The target is a STAS/SEC14 domain-containing protein from Nisaea. Its binding site is mostly helical, with a short loop and a mix of aromatic, aliphatic and polar side chains.

Target sequence: MTLSKVSATPSNEVEPLSWRVDTDRQLLFIDLASGFTDYDLTKHIPTIWKENPDIIWFNVVVDQHRNDETNNWSWNGLLTIAQEWQAYAQGRNSGKHVAIVTENYWITQLVNKALGPIFPGSTFKCFKDHAEATAWALTGPRPEMQ

Starting design, a 64-residue minibinder: SFYEFLQEFLREQLPDFQEQMKNAKSKKERRKIKREFLAFLVMIMKGQEDELDELLKDNDLEED

Predicted starting complex, target first:
Amino acid sequence: MTLSKVSATPSNEVEPLSWRVDTDRQLLFIDLASGFTDYDLTKHIPTIWKENPDIIWFNVVVDQHRNDETNNWSWNGLLTIAQEWQAYAQGRNSGKHVAIVTENYWITQLVNKALGPIFPGSTFKCFKDHAEATAWALTGPRPEMQ
Amino acid sequence: SFYEFLQEFLREQLPDFQEQMKNAKSKKERRKIKREFLAFLVMIMKGQEDELDELLKDNDLEED
């Protein structure tokens, strides 16, 4: 049997989930765009932790600015990833800051009032501006000098 | 519990939704507010069928 099909066409589609690590500032940046789903939430985000163990100690900026479709992911997806995080983190990095960049009023209300209870040990705050979010995330816990 | 959290959260959000609708300056803006709120409700309620049934029974959503 001979394989005759080769995909050579580069994709120009916007990625629903992308991420980068800034080791010098101990920050994880996550970017969520339209098309982001429960599959991305429950399968791809935990892979970031597992492939990059050091980021458990990092503060986080989650940019949802381009994600204007909230019906492709769900509260159950958030509960699932919260449970996976709890099992993975086991109380490490308590008090870390997770900044959420969004202009969606209802997501802001959800973050401000609901995410803390399902992600114990993390502090969440919403911002409309990515730079403000980053500045606040940097105020999270850091190794102490003794 | 999730039921108690959801009941209180929605009770707080309905007045905000009503105020946004009241203050909207155009039909286009009202449509956007409705669409965003309904999409948010779908996101919250997806997979929560038992909790949704309990919420609808206790809150008499016909009063909105």

On the target, the site takes in D38, a stretch from E69 to L79, and another from Y105 to I118. The binder meets it with its first two helices and the loop that follows. Each trial changes the best design so far, called the template, and is compared with it. Structures and binding effects alike are computed, not measured.

Problem: Binder Q13, in the first helix, rests against target W106 and Q109, while F37, in the second, touches W106. How does Q13R+F37W alter the interaction?

Solution: The predicted interaction is essentially unaltered, so the starting design remains the template. Both larger side chains keep the old contacts, and R13 adds a hydrogen bond to target Q109 without evident benefit.

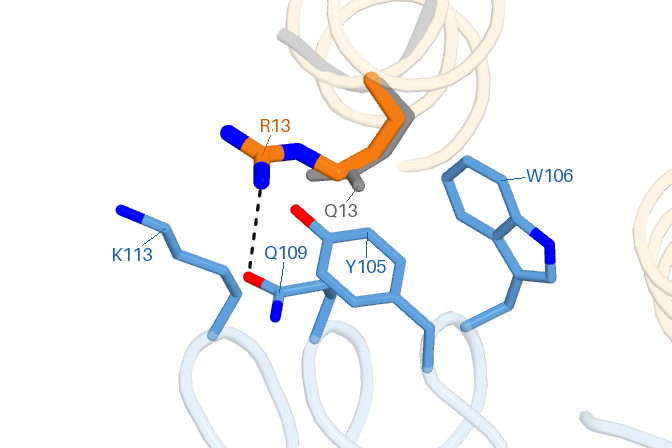
Q13R near target Y105, W106, Q109 and K113, with the old side chain gray, the new one orange and target residues blue. Here and below, any dashes link polar atoms that lie close in one sampled model; the text follows the consensus of the predictions, so the two can differ.

Problem: Binder M43, in the second helix, lies against target T70, W73 and S74 and makes a backbone hydrogen bond with W75. Binder E54, in the third helix, has no lasting contact. Is M43Q+E54K better, worse or a tie?

Solution: Far better in the prediction, and it becomes the template. Q43 touches target W73 and hydrogen-bonds to its backbone, and the backbone bond with W75 passes to binder I44. An amide plausibly suits the loop's exposed backbone better than methionine does. K54 still makes no steady contact, but the two changes are not tested apart.

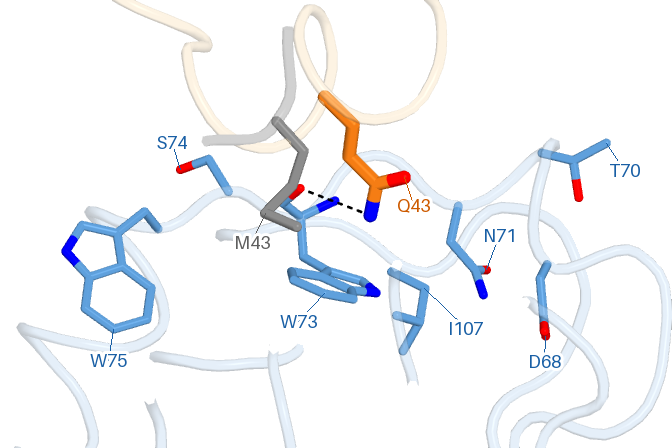
M43Q among target T70, N71, W73, S74 and W75.

Problem: Binder Q20, in the first helix, only grazes target Y105 and W106. Does Q20N strengthen or weaken the complex?

Solution: It is predicted to weaken it greatly, and the change is dropped. The model cannot place this variant with confidence, and such faint original contacts do not explain so large a loss.

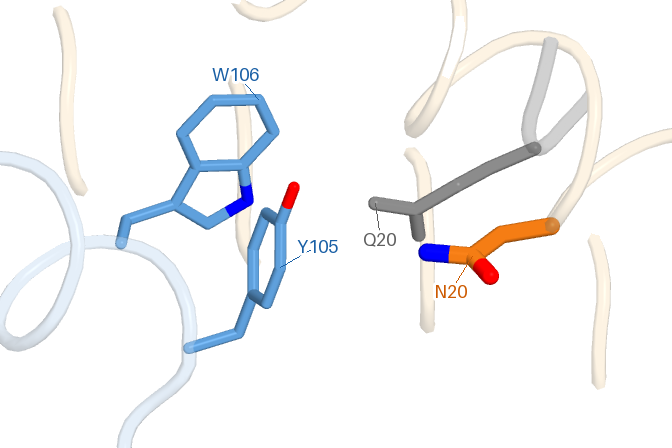
Q20N beside target Y105 and W106.

Problem: Binder D16, in the first helix, hydrogen-bonds to target Y105 and touches both Y105 and W106. Binder F40, in the second, sits against target W106, I107 and L110. How does D16E+F40L alter the interaction?

Solution: The computed interaction is diminished, so the template stays. E16 loses the hydrogen bond, and L40 trades target I107 for W73. The backbone bond from binder I44 to target W75 also goes, as does the salt bridge from binder K46 to target D38. Either change could be responsible.

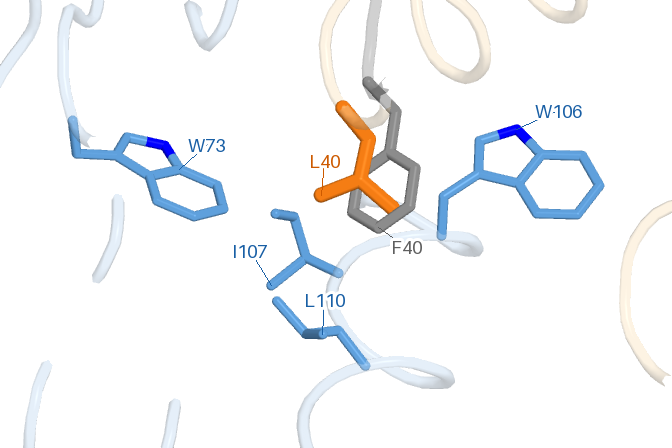
F40L with target W73, W106, I107 and L110.

Problem: Binder Q43 leans on target W73 and hydrogen-bonds to its backbone. Is Q43W better, worse or a tie?

Solution: Far worse, the model predicts, and it is set aside. W43 reaches more of the target, including W75, L78, I107 and L110, but gives up the hydrogen bond to W73. It takes over the backbone bond with W75 from binder I44, and the K46 salt bridge disappears. The bulky ring probably shifts the binder out of a better fit.

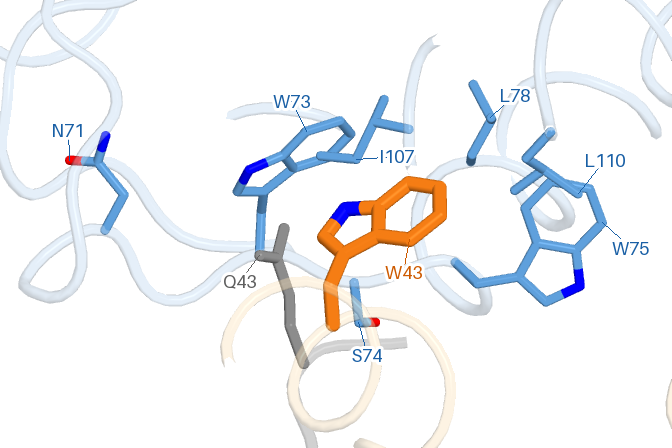
Q43W among target W73, S74, W75, L78, I107 and L110.

Problem: Binder D16 sits against target Y105 and W106, with a hydrogen bond to Y105. Does D16E alone strengthen or weaken the complex?

Solution: It sharply weakens the modelled complex, and D16 stays. E16 hardly meets either ring, and binder K46 loses its salt bridge. The charge is the same, so the extra methylene likely makes for a poorer fit.

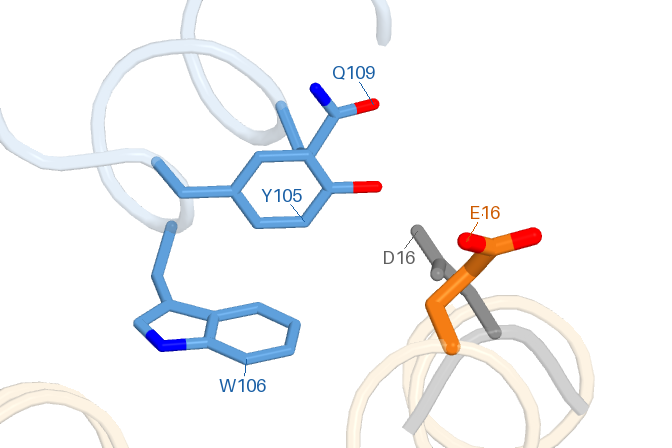
D16E near target Y105, W106 and Q109.

Problem: Binder F2, at the start of the first helix, rests on target W75. How does F2Y alter the interaction?

Solution: The predicted interaction is enhanced, and this is the new template. Y2 settles against target L79 and I118 and forms a hydrogen bond with W75 that involves backbone. Binder Q13 also gains a hydrogen bond to target Q109. Tyrosine may suit this spot by pairing a ring for hydrophobic neighbors with a tip that tolerates water.

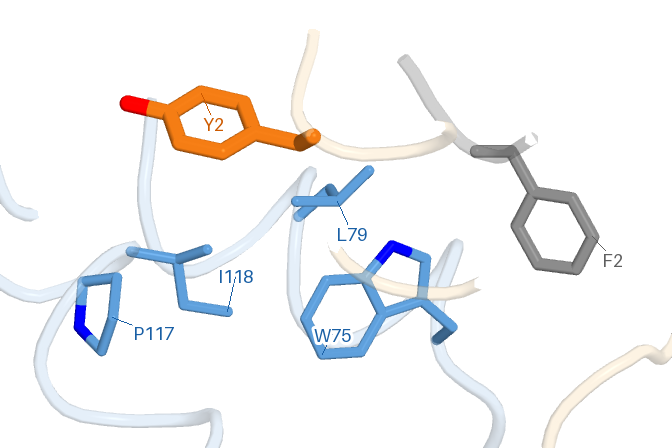
F2Y near target W75, L79, P117 and I118, with the old binder laid onto the new pose.

Problem: Binder D16 hydrogen-bonds to target Y105. Binder I44, in the second helix, touches target W73 and L110 and bonds with W75 backbone to backbone. Is D16E+I44L better, worse or a tie?

Solution: Worse by prediction, so neither change is kept. E16 holds the hydrogen bond this time but packs only against target W106. L44 keeps the backbone bond and L110 while moving from W73 to W75. Given its showing alone, D16E is the likelier culprit, though I44L may contribute.

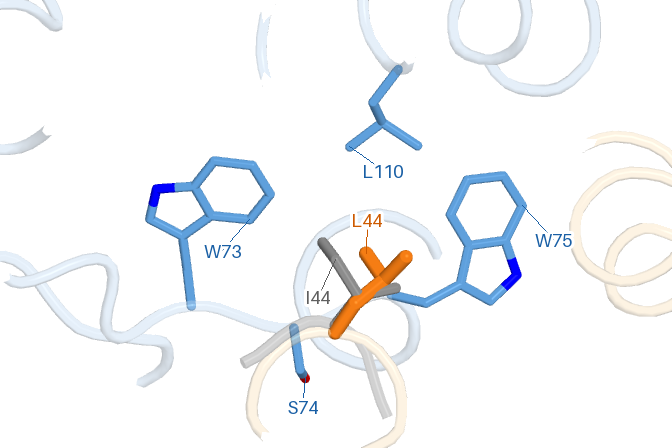
I44L with target W73, S74, W75 and L110.

Problem: Binder F37 and F40 both press on target W106, and F40 also reaches I107 and L110. Does F37L+F40M strengthen or weaken the complex?

Solution: It is expected to weaken it considerably, and both phenylalanines stay. The replacements still touch target W106, but M40 loses L110, and binder F9 loses target A114. Rigid aromatic rings probably fill this hydrophobic patch better, though the trial cannot say which ring matters more.

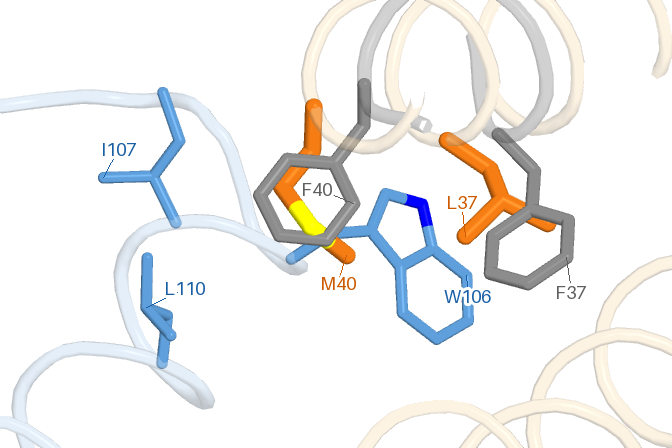
F40M and F37L against target W106, I107 and L110.

Problem: Binder Q43 touches target N71 and W73 and hydrogen-bonds to the W73 backbone. Binder Q48, in the loop, just brushes target W75 and N76. How does Q43M+Q48N alter the interaction?

Solution: The modelled interaction is diminished, and the template stands. M43 keeps the packing but loses the hydrogen bond, while N48 remains marginal. This fits a preference for a polar residue at position 43, without isolating it.

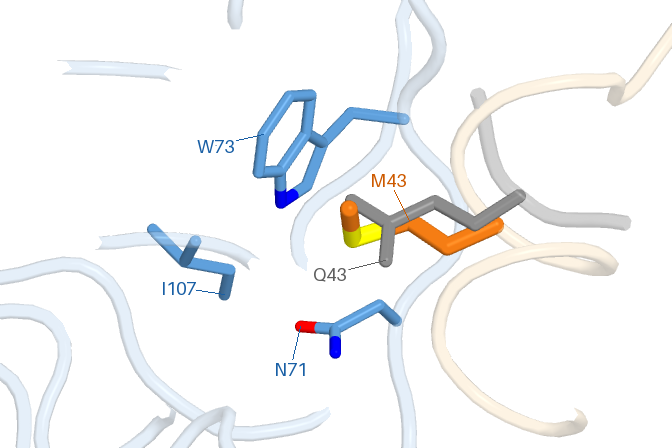
Q43M near target N71, W73 and I107.

Problem: Binder F5, in the first helix, covers target W75, A114 and P117. Binder K46, in the loop, forms a salt bridge with target D38, hydrogen-bonds to N72 and N76, and touches S74. Is F5D+K46L better, worse or a tie?

Solution: A predicted tie, which leaves the template in place. D5 scarcely reaches target W75, and L46 merely rests on N72 and S74. The contacts do not explain why so much can be lost at so little cost.

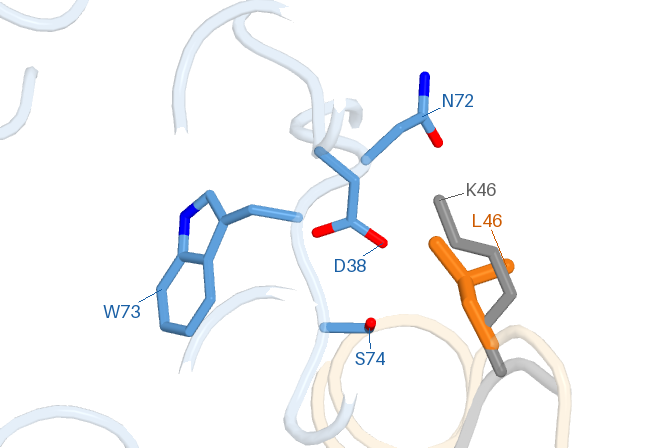
K46L with target D38, N72, W73 and S74.

Problem: Binder F5 lies across target W75, A114 and P117, and Q43 hydrogen-bonds to the backbone of target W73. Does F5D+Q43S strengthen or weaken the complex?

Solution: It does neither in the model, and the pair is not adopted. D5 again makes little contact. S43 keeps the packing and the bond to the W73 backbone, and adds another hydrogen bond to that residue. A small polar side chain seems able to stand in for glutamine.

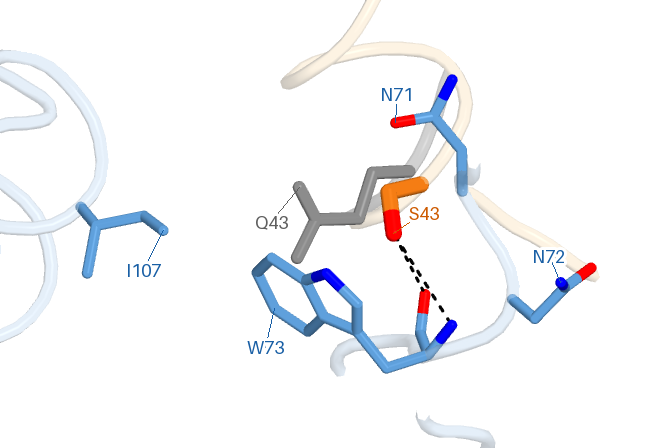
Q43S near target N71, N72, W73 and I107.

Problem: Binder Q20 only skims target Y105 and W106, and A39, in the second helix, has no steady partner. How does Q20F+A39K alter the interaction?

Solution: The computed interaction is enhanced, and the template takes both changes. F20 packs against both target rings, K39 hydrogen-bonds to the backbone of target E69, and binder D16 gains a hydrogen bond to target Q109. Aromatic packing and lysine's long reach could each help, so neither gets sole credit.

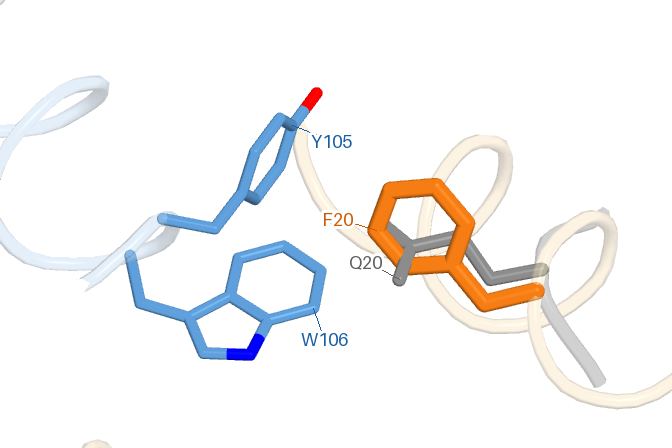
Q20F beside target Y105 and W106.

Problem: Binder Q43 hydrogen-bonds to the backbone of target W73, while I44 touches W73 and bonds with the W75 backbone. Is Q43W+I44F better, worse or a tie?

Solution: Far worse in the prediction, and both are discarded. W43 again spreads across the target, losing the W73 hydrogen bond and taking over the one with W75. F44 lies against target W75 and L110, and binder Y3 loses its hold on W75 and its hydrogen bond to N76. Crowding is the likely cause, as with Q43W alone.

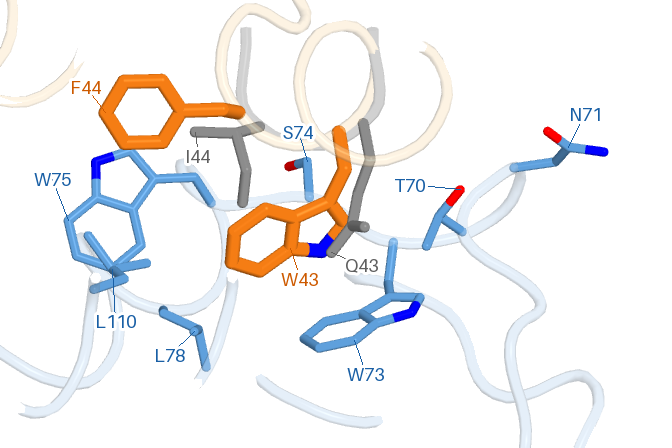
Q43W and I44F among target T70, W73, S74, W75, L78 and L110.

Problem: In the first helix, binder Y3 touches target W75, N76 and L79 and hydrogen-bonds to N76. Binder F5 covers target W75, A114 and P117. Does Y3F+F5H strengthen or weaken the complex?

Solution: Neither, by the model's estimate, so the template is unchanged. F3 has no lasting contact, while H5 touches target W75 and P117 and hydrogen-bonds to the A114 backbone. The effects may cancel, or both may be small.

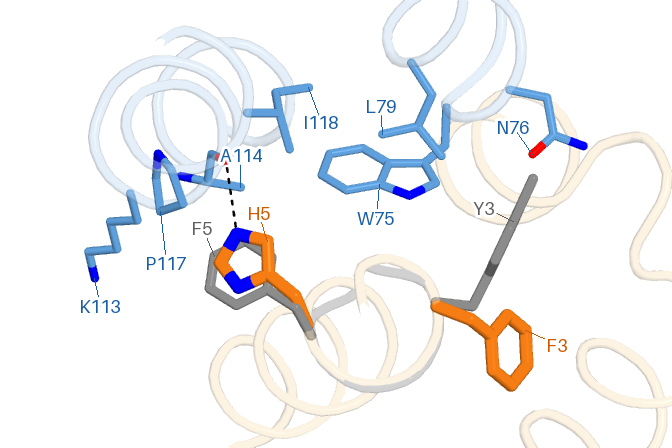
F5H and Y3F near target W75, N76, L79, A114 and P117.

Problem: Binder F9, in the first helix, nestles against target Q109, L110, K113 and A114. How does F9Y alter the interaction?

Solution: The predicted interaction is diminished, and F9 stays. Y9 keeps those neighbors and hydrogen-bonds to the backbone of target Q109 and L110, but binder D16 loses its bond to Q109. Burying a hydroxyl against the target helix may cost more than the new bonds repay.

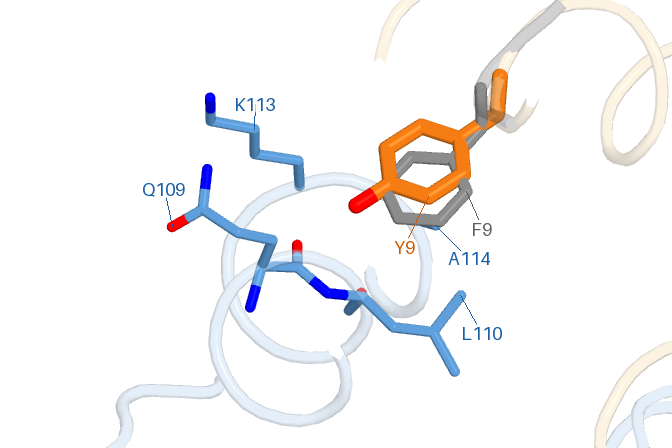
F9Y against target Q109, L110, K113 and A114.

Problem: Binder F5 spans target W75, A114 and P117, and its neighbor L6 also touches W75. Is F5I+L6A better, worse or a tie?

Solution: Worse as computed, so the template holds. I5 and A6 touch only target W75, and binder Y3 slips off that ring. Since position 5 has tolerated even aspartate in other pairs, the smaller residue at 6 is the likelier cause, though it is not tested alone.

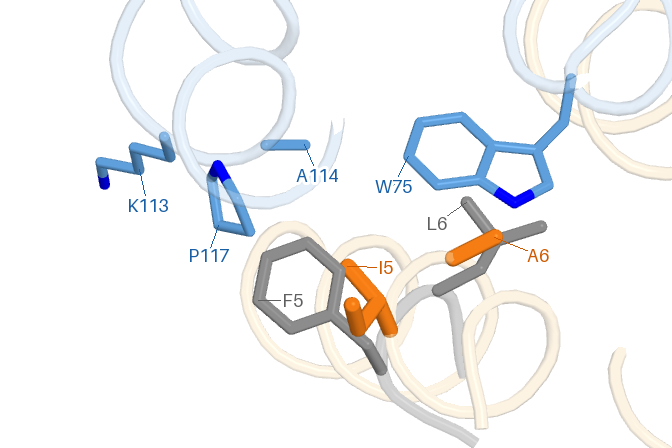
F5I and L6A near target W75, K113, A114 and P117.

Problem: Binder F5 rests on target W75, A114 and P117. Does F5W strengthen or weaken the complex?

Solution: It is predicted to do neither, and F5 is retained. W5 keeps the same partners and adds a hydrogen bond to the backbone of target A114. This position appears to gain little from either extra bulk or that bond.

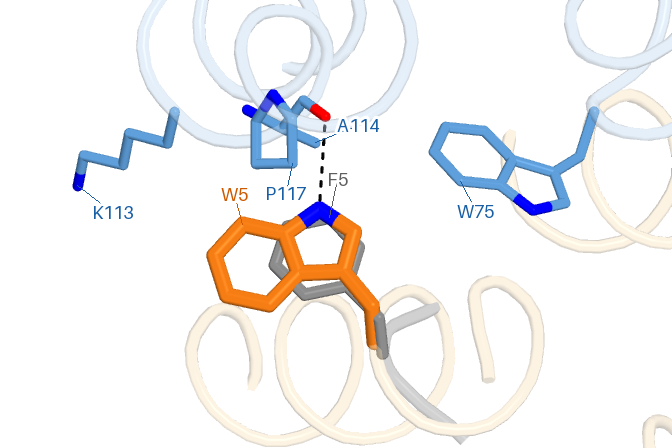
F5W with target W75, K113, A114 and P117.

The best design carries F2Y+Q20F+A39K+M43Q+E54K. Its predicted binding is far better than that of the starting design, and its interface is modelled with confidence.

Final sequence: SYYEFLQEFLREQLPDFQEFMKNAKSKKERRKIKREFLKFLVQIMKGQEDELDKLLKDNDLEED

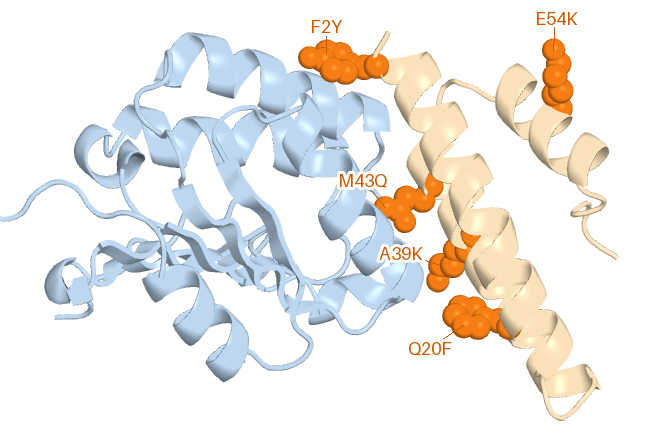
The whole final complex, with the target pale blue, the binder pale orange and side chains that differ from the start as orange spheres.

The predictions favor aromatic cover over the target's hydrophobic surface. Binder F17, F20, F37 and F40 gather around target W106, with F40 extending to I107 and L110. Position 9 prefers phenylalanine to tyrosine, while position 2, beside target L79 and I118, prefers the reverse. Leucine at 6 and isoleucine at 44 look worth keeping, although both are changed only in pairs.

Polar contacts appear to depend on fit. The model favors aspartate at binder position 16, beside target Y105, and a small or medium polar residue at 43 that can bond to the backbone of target W73. K39 reaches the backbone of target E69, but its benefit is not separated from that of F20. Position 5 looks permissive, and the K46 salt bridge may be dispensable.

The changes to avoid, by these predictions, are tryptophan at 43, glutamate at 16, asparagine at 20 and removing the rings at 37 and 40 together. Extra contacts alone are a poor guide here, since several variants gain them with no improvement in predicted binding.